Biochemist: The target is large ribosomal subunit protein bL17: MARKLGRTTDHRMALLRNLASDLIIHERIETTEAKAKELKSVVEKMITLGKRGDLHARRQASSFLYNQEANENESVIQKLFDDVAPRYEDRQGGYTRVLKLGARQGDGANMAIIELV

The starting binder is a nanobody: QLQLVESGGGLVQPGGSLRLSCEASGSTSDFLLTAWYRQAPGKQRELVAWIYSGGVTKYADSVKGRFTISRDNAKNTVYLQMNSLRPEDTAIYYCAAWRDDSPSGEAHWGKGTPVTVSS

Folding the sequences together gives this model.
């Protein structure tokens, strides 16, 4: 897909990066079902990079994720590589799951929980 | 094959309390998430409270501080304690549960238990 479509595309990608970081930090987030489906693909790729663990994988993950603090002493990248990815050493794919919550009040958007497996 | 049966609904005065039960035909320890929804006449069904497998709970703003969700895996039952009830809480209350084997992330649903709060 072409991603040079203007400010709306930039805002969507910034939101996606923030949500991906949030999922790695909190391991469970609530969002729309549409965003959860996008996040599933993105975060599973990040976990695959974390399982590789080499410098190139860290650079790839850092180019996408904001390197914000996961807690007082841990960045999102550190959490991904040192904590999250090692949990899945014996698993190939399927690192996240989506639970459908249905429409919320107000705009009626279909909501979901996405969480690390 | 999983069946959820709600009970404990009824008629109650404003300010009163009710405890809803959702009894599962299988082990609730296998549930990833259990939730209570409600649907008032003429309105969309809305999420009220949910409890994750690890015990963390969350609530809709409209019920926070008044409702408490809990789970008793020994009895395969999930509860909704409803305190300080208001006429706006009048609805059919539904139990929903998600298991690891739930296709497409869909919940299993109970048939509902009616709650009426009348002044």
């Amino acid at each position: 897909m072409a991603r040079k479509l203007g400010r709306t595309t930039d805002h969507r990608m910034a939101l996606l990066r923030n949500l991906a970081s949030d999922l790695i930090i909190h391991e469970r987030i609530e969002t729309t079902e549409a965003k959860a489906k996008e996040l599933k693909s993105v975060v599973e790729k990040m976990i695959t990079l974390g399982k590789r663990g080499d410098l190139h994988a860290r650079r790839q993950a850092s180019s996408f994720l904001y390197n914000q603090e996961a807690n007082e002493n841990e960045s999102v990248i550190q959490k991904l590589f040192d904590d999250v990815a090692p949990r899945y050493e014996d698993r190939q794919g399927g690192y996240t799951r989506v639970l459908k919550l249905g429409a919320r009040q107000g705009d009626g958007a279909n909501m979901a929980i996405i969480e690390l497996v | 094959q999983l069946q959820l049966v709600e009970s404990g609904g009824g008629l109650v005065q404003p300010g009163g309390s009710l405890r809803l039960s959702c009894e599962a035909s299988g082990s609730t320890s296998d549930f990833l998430l259990t939730a209570w929804y409600r649907q008032a006449p003429g309105k969309q069904r809305e999420l009220v409270a949910w409890i994750y497998s690890g015990g963390v709970t969350k609530y809709a703003d409209s019920v926070k501080g008044r409702f408490t969700i809990s789970r008793d895996n020994a009895k395969n039952t999930v509860y909704l304690q409803m305190n300080s009830l208001r006429p706006e809480d009048t609805a059919i209350y539904y139990c929903a549960a998600w298991r690891d084997d739930s296709p497409s992330g869909e919940a299993h649903w109970g048939k509902g238990t009616p709650v009426t709060v009348s002044s």

Numbering runs sequentially along each chain, with no antibody scheme. How does the binder sit?

Structural biologist: These structures and outcomes all come from a prediction model, so real binding may differ. The nanobody lies across the target's strands. In CDR1, Leu32 and Leu33 meet target Leu99. In CDR2, Trp50 and Lys58 meet target Glu30, and Tyr52 lies against target Arg28 and Ile113. In CDR3, Trp98, Ser104, Gly105 and Glu106 gather around target Lys100. Framework Tyr37 and Leu47 touch target Leu101, while Glu46 hydrogen-bonds to target Gln105.

Biochemist: Let's compare each variant with the best design so far, the parent sequence. Does p.Gly105Asn lose or gain affinity?

Structural biologist: Binder Gly105 makes a backbone-to-backbone hydrogen bond with target Lys100. The variant is predicted to lose a great deal of affinity. Asparagine only grazes target Leu99 and Lys100, the binder shifts, and its Tyr37 and Glu46 lose their hydrogen bonds, though others form. Close backbone pairing probably leaves little room for a side chain.

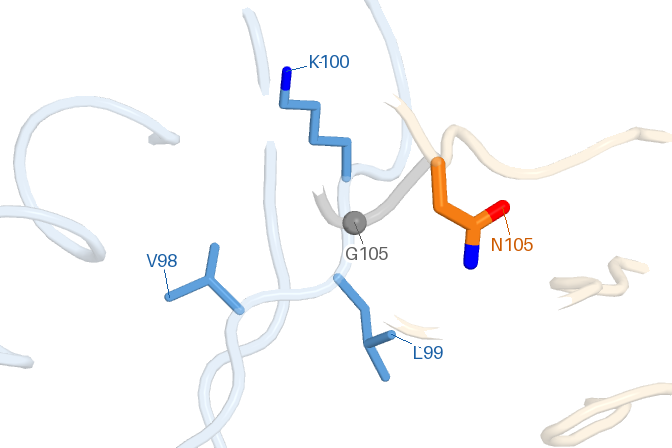
The p.Gly105Asn swap, with the old residue in gray, the new in orange, and target Val98, Leu99 and Lys100 in blue. Dashes in these pictures mark polar contacts in a single prediction; the description keeps to bonds found in a majority of the models.

Biochemist: Would you estimate that p.Lys58Arg improves, impairs or maintains binding?

Structural biologist: Binder Lys58 forms a salt bridge with target Glu30. The swap is expected to impair binding severely. No reliable pose emerges, so the contacts cannot explain why keeping the positive charge isn't enough.

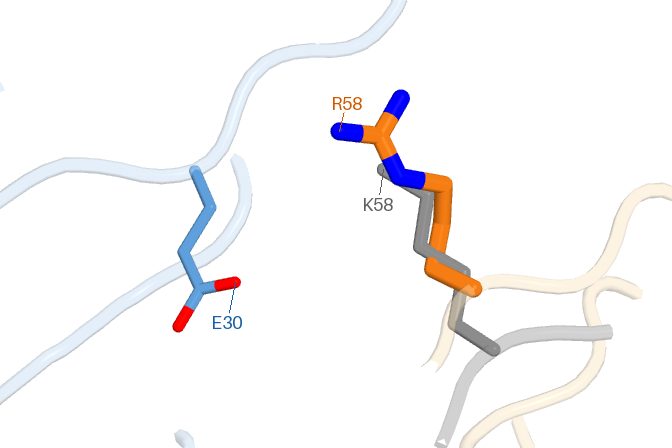
The p.Lys58Arg swap beside target Glu30.

Biochemist: Would you expect p.Tyr52Thr + p.Gly105Thr to help the binder engage?

Structural biologist: Tyr52 rests on target Arg28 and Ile113, and Gly105 pairs with the target backbone. I'd expect this to hinder engagement greatly. The binder has no convincing placement. A branched residue at 105 may obstruct the pairing, but either swap could be responsible.

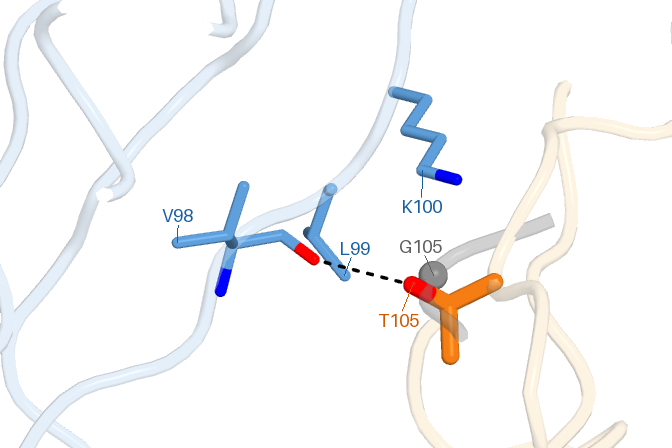
The p.Gly105Thr swap with target Val98, Leu99 and Lys100.

Biochemist: Does p.Tyr52Ala + p.Trp98Tyr strengthen the hold?

Structural biologist: Besides that same tyrosine, this replaces Trp98, which covers target Leu99, Lys100 and Leu101 and hydrogen-bonds to the Lys100 backbone. Predicted binding stays roughly where it is, so the parent sequence stands. Tyr98 keeps the hydrogen bond and the packing except on Leu101, while Ala52 hardly reaches Arg28. The ring at 52 seems dispensable.

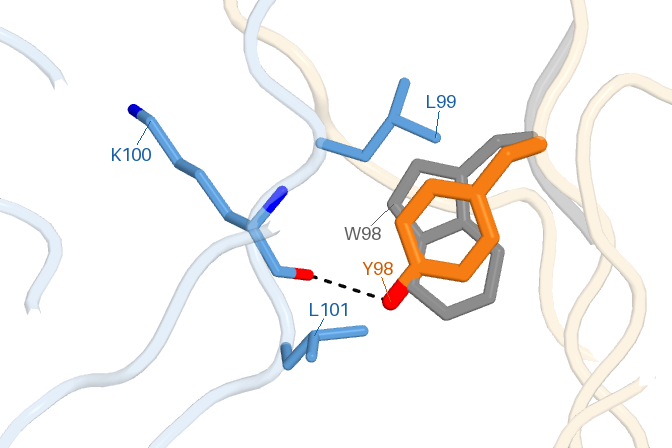
The p.Trp98Tyr swap with target Leu99, Lys100 and Leu101.

Biochemist: Is affinity lost or gained with p.Leu32Val + p.Ala107Pro?

Structural biologist: Leu32 lies against target Arg97 and Leu99, and Ala107 has no lasting contact. Computed affinity rises, and this becomes the parent sequence. Valine keeps leucine's contacts, proline brushes target Lys100, and binder Glu106 now packs against that lysine as well as forming a salt bridge with it. Proline may steady CDR3, though the swaps' effects aren't separated.

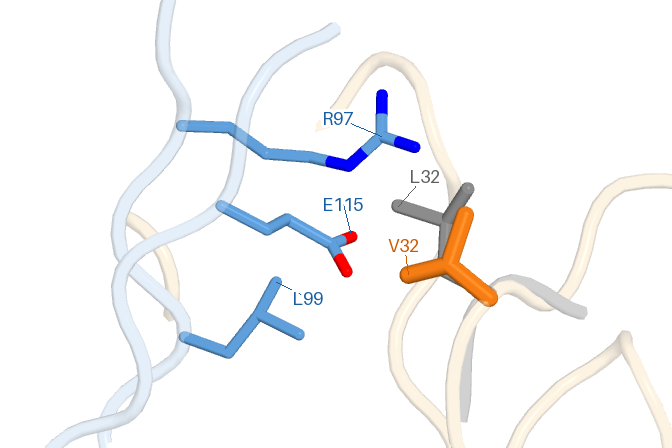
The p.Leu32Val swap with target Arg97, Leu99 and Glu115.

Biochemist: What's your estimate for p.Trp98Ile + p.Gly105Trp?

Structural biologist: Both original residues hydrogen-bond to the backbone of target Lys100. Modelled binding is badly impaired, with no dependable pose. Isoleucine's side chain cannot donate that bond, and tryptophan at 105 may crowd the strand.

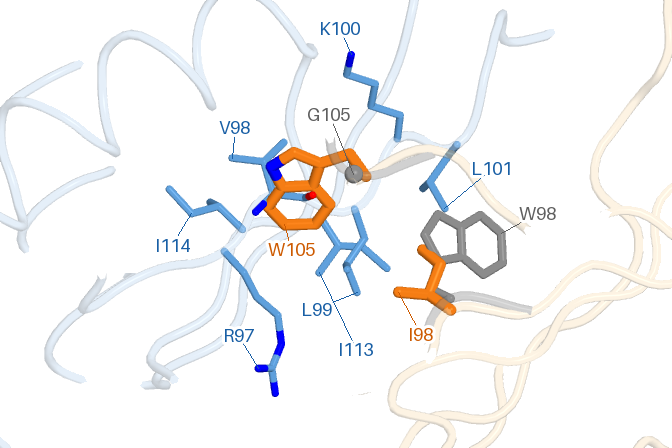
The p.Trp98Ile + p.Gly105Trp variant overlaid on the parent's pose, with target Arg97 through Leu101, Ile113 and Ile114.

Biochemist: Should p.Leu33Gly + p.Lys58Asn help engagement?

Structural biologist: Leu33 touches target Leu99, and Lys58 pairs with target Glu30. The prediction is that it hinders engagement. Glycine makes no stable contact and asparagine scarcely meets Glu30, while binder Tyr52 trades target Ile113 for Glu115. Losing hydrophobic cover and a charge pair together plausibly accounts for it.

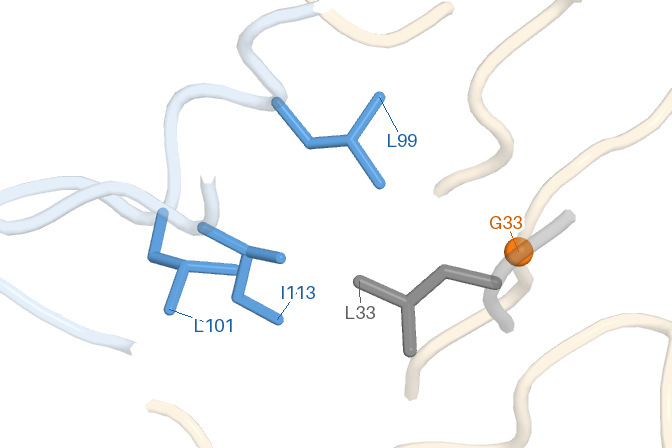
The p.Leu33Gly swap with target Leu99, Leu101 and Ile113.

Biochemist: Does p.Val32Asn + p.Gly105Asp tighten the grip?

Structural biologist: Val32 sits on target Arg97 and Leu99, and Gly105 bonds to target Lys100. No, predicted binding gets much weaker, and the placement is uncertain. Aspartate may disrupt the backbone pairing, and asparagine may suit Leu99 less well.

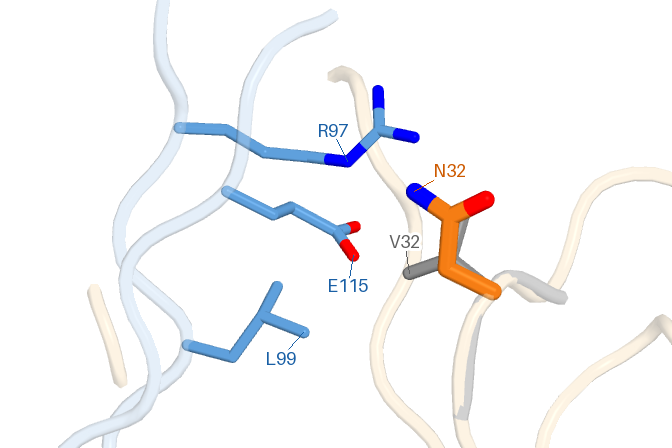
The p.Val32Asn swap overlaid on the parent's pose, with target Arg97, Leu99 and Glu115.

Biochemist: Does p.Leu33Trp + p.Tyr52Trp gain or lose affinity?

Structural biologist: Leu33 contacts target Leu99, and Tyr52 contacts target Arg28 and Ile113. Expected affinity falls sharply. No trustworthy arrangement appears, perhaps because both bulky rings cannot fit over this patch.

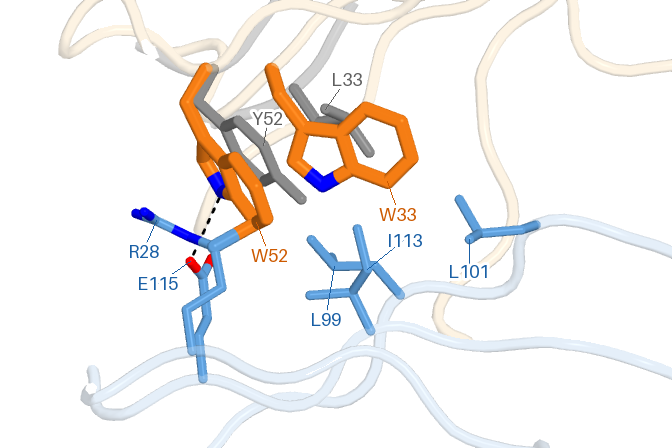
The p.Leu33Trp + p.Tyr52Trp swaps with target Arg28, Leu99 and Ile113.

Biochemist: Does p.Trp98Phe + p.Pro107Ala improve, impair or maintain binding?

Structural biologist: Trp98 spans target Leu99 through Leu101, while Pro107 just skims Lys100. The model has binding heavily impaired and the pose unresolved. Phenylalanine lacks the hydrogen-bond donor that tryptophan and tyrosine share, which may matter, although removing proline could contribute too.

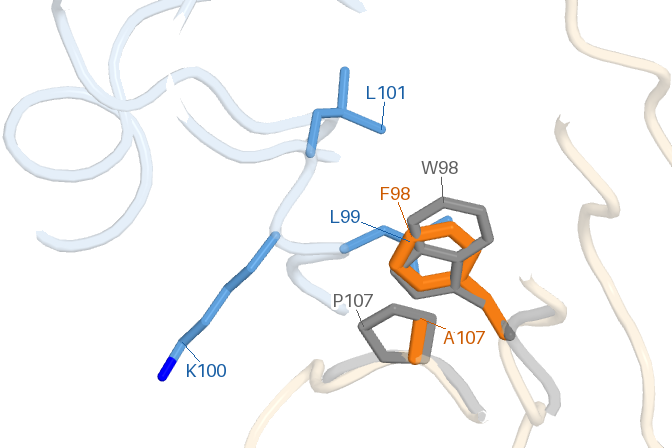
The p.Trp98Phe + p.Pro107Ala swaps with target Leu99, Lys100 and Leu101.

Biochemist: Would p.Leu33Trp + p.Asp100Gly help the binder engage?

Structural biologist: Leu33 meets target Leu99, and the backbone of binder Asp100 hydrogen-bonds to target Arg97. Engagement is predicted to suffer greatly. Without a credible pose, I can only suggest that tryptophan is too large or that glycine loosens CDR3.

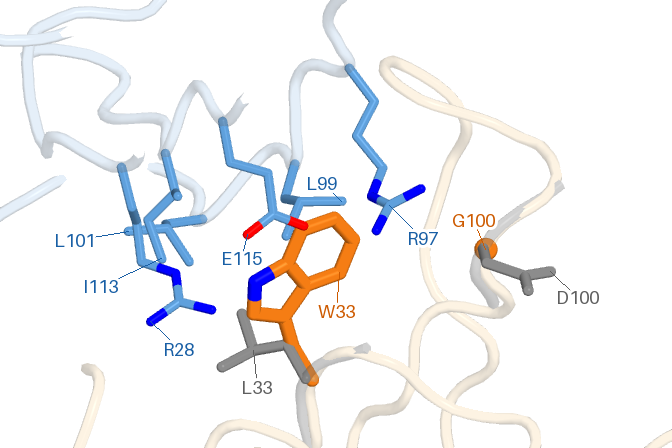
The p.Leu33Trp + p.Asp100Gly variant overlaid on the parent's pose, with target Arg97, Leu99 and Ile113.

Biochemist: Does p.Leu33Asp strengthen binding?

Structural biologist: This replaces only the leucine resting on target Leu99. Computed binding is far weaker, and the binder cannot be placed reliably. Burying a charge against a hydrophobic patch is probably costly.

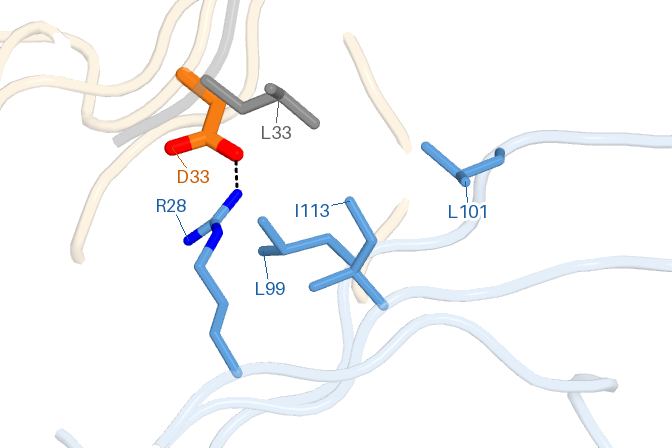
The p.Leu33Asp swap with target Arg28, Leu99, Leu101 and Ile113.

Biochemist: Is p.Val32Thr a gain or a loss?

Structural biologist: Val32 leans on target Arg97 and Leu99. Predicted affinity is about the same, so valine stays. Similarly shaped threonine keeps that packing and adds hydrogen bonds to target Arg97 and Glu115. These may merely repay the cost of taking its hydroxyl out of water.

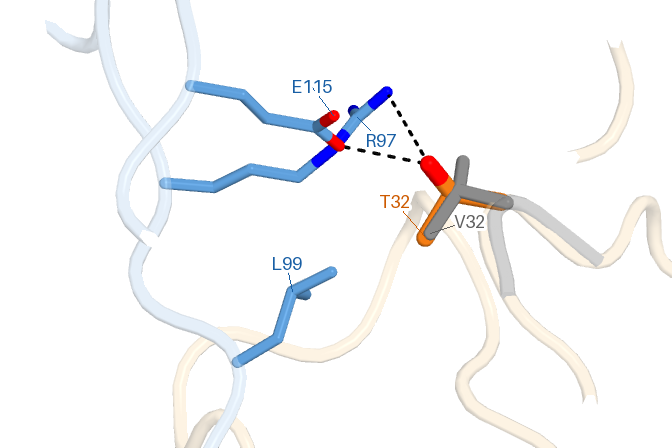
The p.Val32Thr swap with target Arg97, Leu99 and Glu115.

Biochemist: How would you estimate p.Gly105Trp on its own?

Structural biologist: Glycine supplies the backbone bond to target Lys100. The swap is expected to impair binding drastically. Tryptophan lies against target Arg97 and Val98 instead, and both that bond and binder Ser104's bond to Lys100 disappear. New packing apparently cannot replace the close backbone fit.

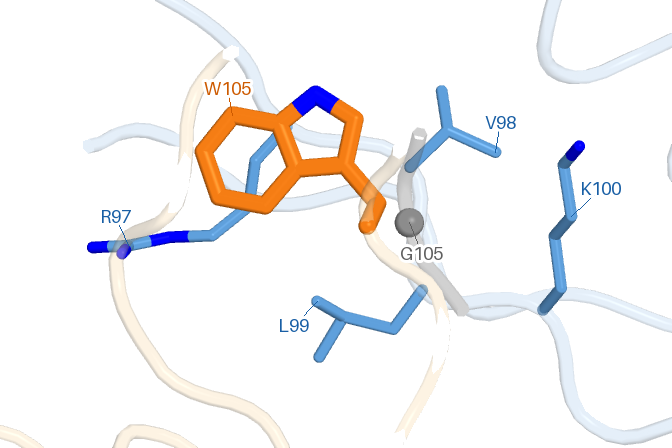
The p.Gly105Trp swap with target Arg97 through Lys100.

Biochemist: Do you expect p.Pro107Asp to help?

Structural biologist: Pro107 has only a glancing contact with target Lys100. Modelled engagement is much poorer, with no clear pose, despite the opposite charge nearby. This position may matter more for loop shape than for direct contact.

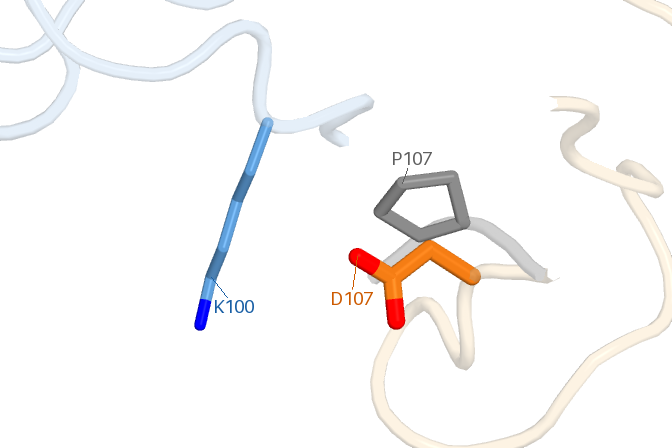
The p.Pro107Asp swap overlaid on the parent's pose, with target Lys100.

Biochemist: Does p.Gly54Asp strengthen the hold?

Structural biologist: Gly54, in CDR2, has no consistent contact with the target. Yes, predicted binding strengthens, and this becomes the parent sequence. Aspartate forms a salt bridge with target Arg28, while binder Lys58 loses its bridge to target Glu30. The new pair presumably outweighs that loss.

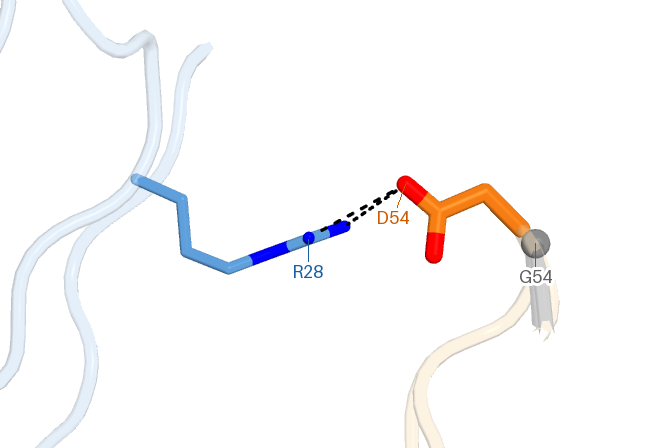
The p.Gly54Asp swap beside target Arg28.

Biochemist: Does p.Phe31Ile + p.Tyr52Ala lose or gain affinity?

Structural biologist: Phe31, in CDR1, makes no persistent contact, and Tyr52 lies on target Arg28 and Ile113. The variant gains computed affinity, and both swaps are kept. Ile31 likewise lacks a stable contact, and Ala52 only grazes Arg28. Binder Trp50 now rests on Ile113 and Lys58 regains target Glu30, though binder Leu47 leaves target Leu101. A smaller residue at 52 may let CDR2 settle, but neither swap is isolated.

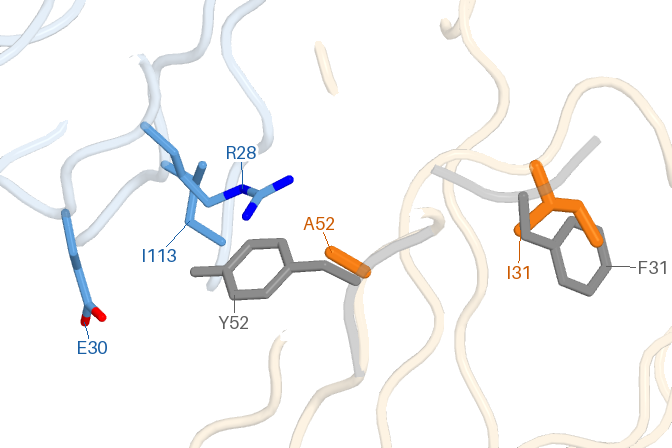
The p.Phe31Ile + p.Tyr52Ala swaps with target Arg28, Glu30 and Ile113.

Biochemist: Which design ranks highest overall?

Structural biologist: The one carrying p.Phe31Ile + p.Leu32Val + p.Tyr52Ala + p.Gly54Asp + p.Ala107Pro. It is predicted to bind far better than the start, with a confidently modelled interface.

Its sequence is: QLQLVESGGGLVQPGGSLRLSCEASGSTSDIVLTAWYRQAPGKQRELVAWIASDGVTKYADSVKGRFTISRDNAKNTVYLQMNSLRPEDTAIYYCAAWRDDSPSGEPHWGKGTPVTVSS

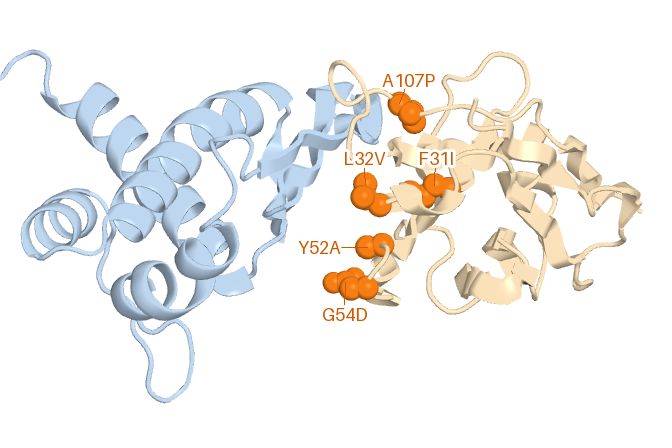
The whole final complex, with the target pale blue, the binder pale orange, and side chains that differ from the start as orange spheres.

Biochemist: What does this target want from a binder?

Structural biologist: The predictions favor a close CDR3 fit around target Lys100: glycine at 105 for backbone pairing, Ser104's backbone beside it, glutamate at 106 for the charge, and an aromatic hydrogen-bond donor at 98. Proline at 107 may support that shape.

They also favor moderately sized hydrophobic residues over target Leu99, with leucine at 33 and valine at 32, where threonine serves too. In CDR2, Asp54 and Lys58 complement target Arg28 and Glu30, and position 52 can be small, with Trp50 covering target Ile113. Framework Tyr37 and Glu46 add hydrogen bonds to target Leu101 and Gln105, though no variant changes them.

The predictions argue against a side chain at 105, aspartate at 33 or 107, and arginine at 58. Glycine or tryptophan at 33 and isoleucine or phenylalanine at 98 also look unfavorable, but that evidence comes only from paired swaps.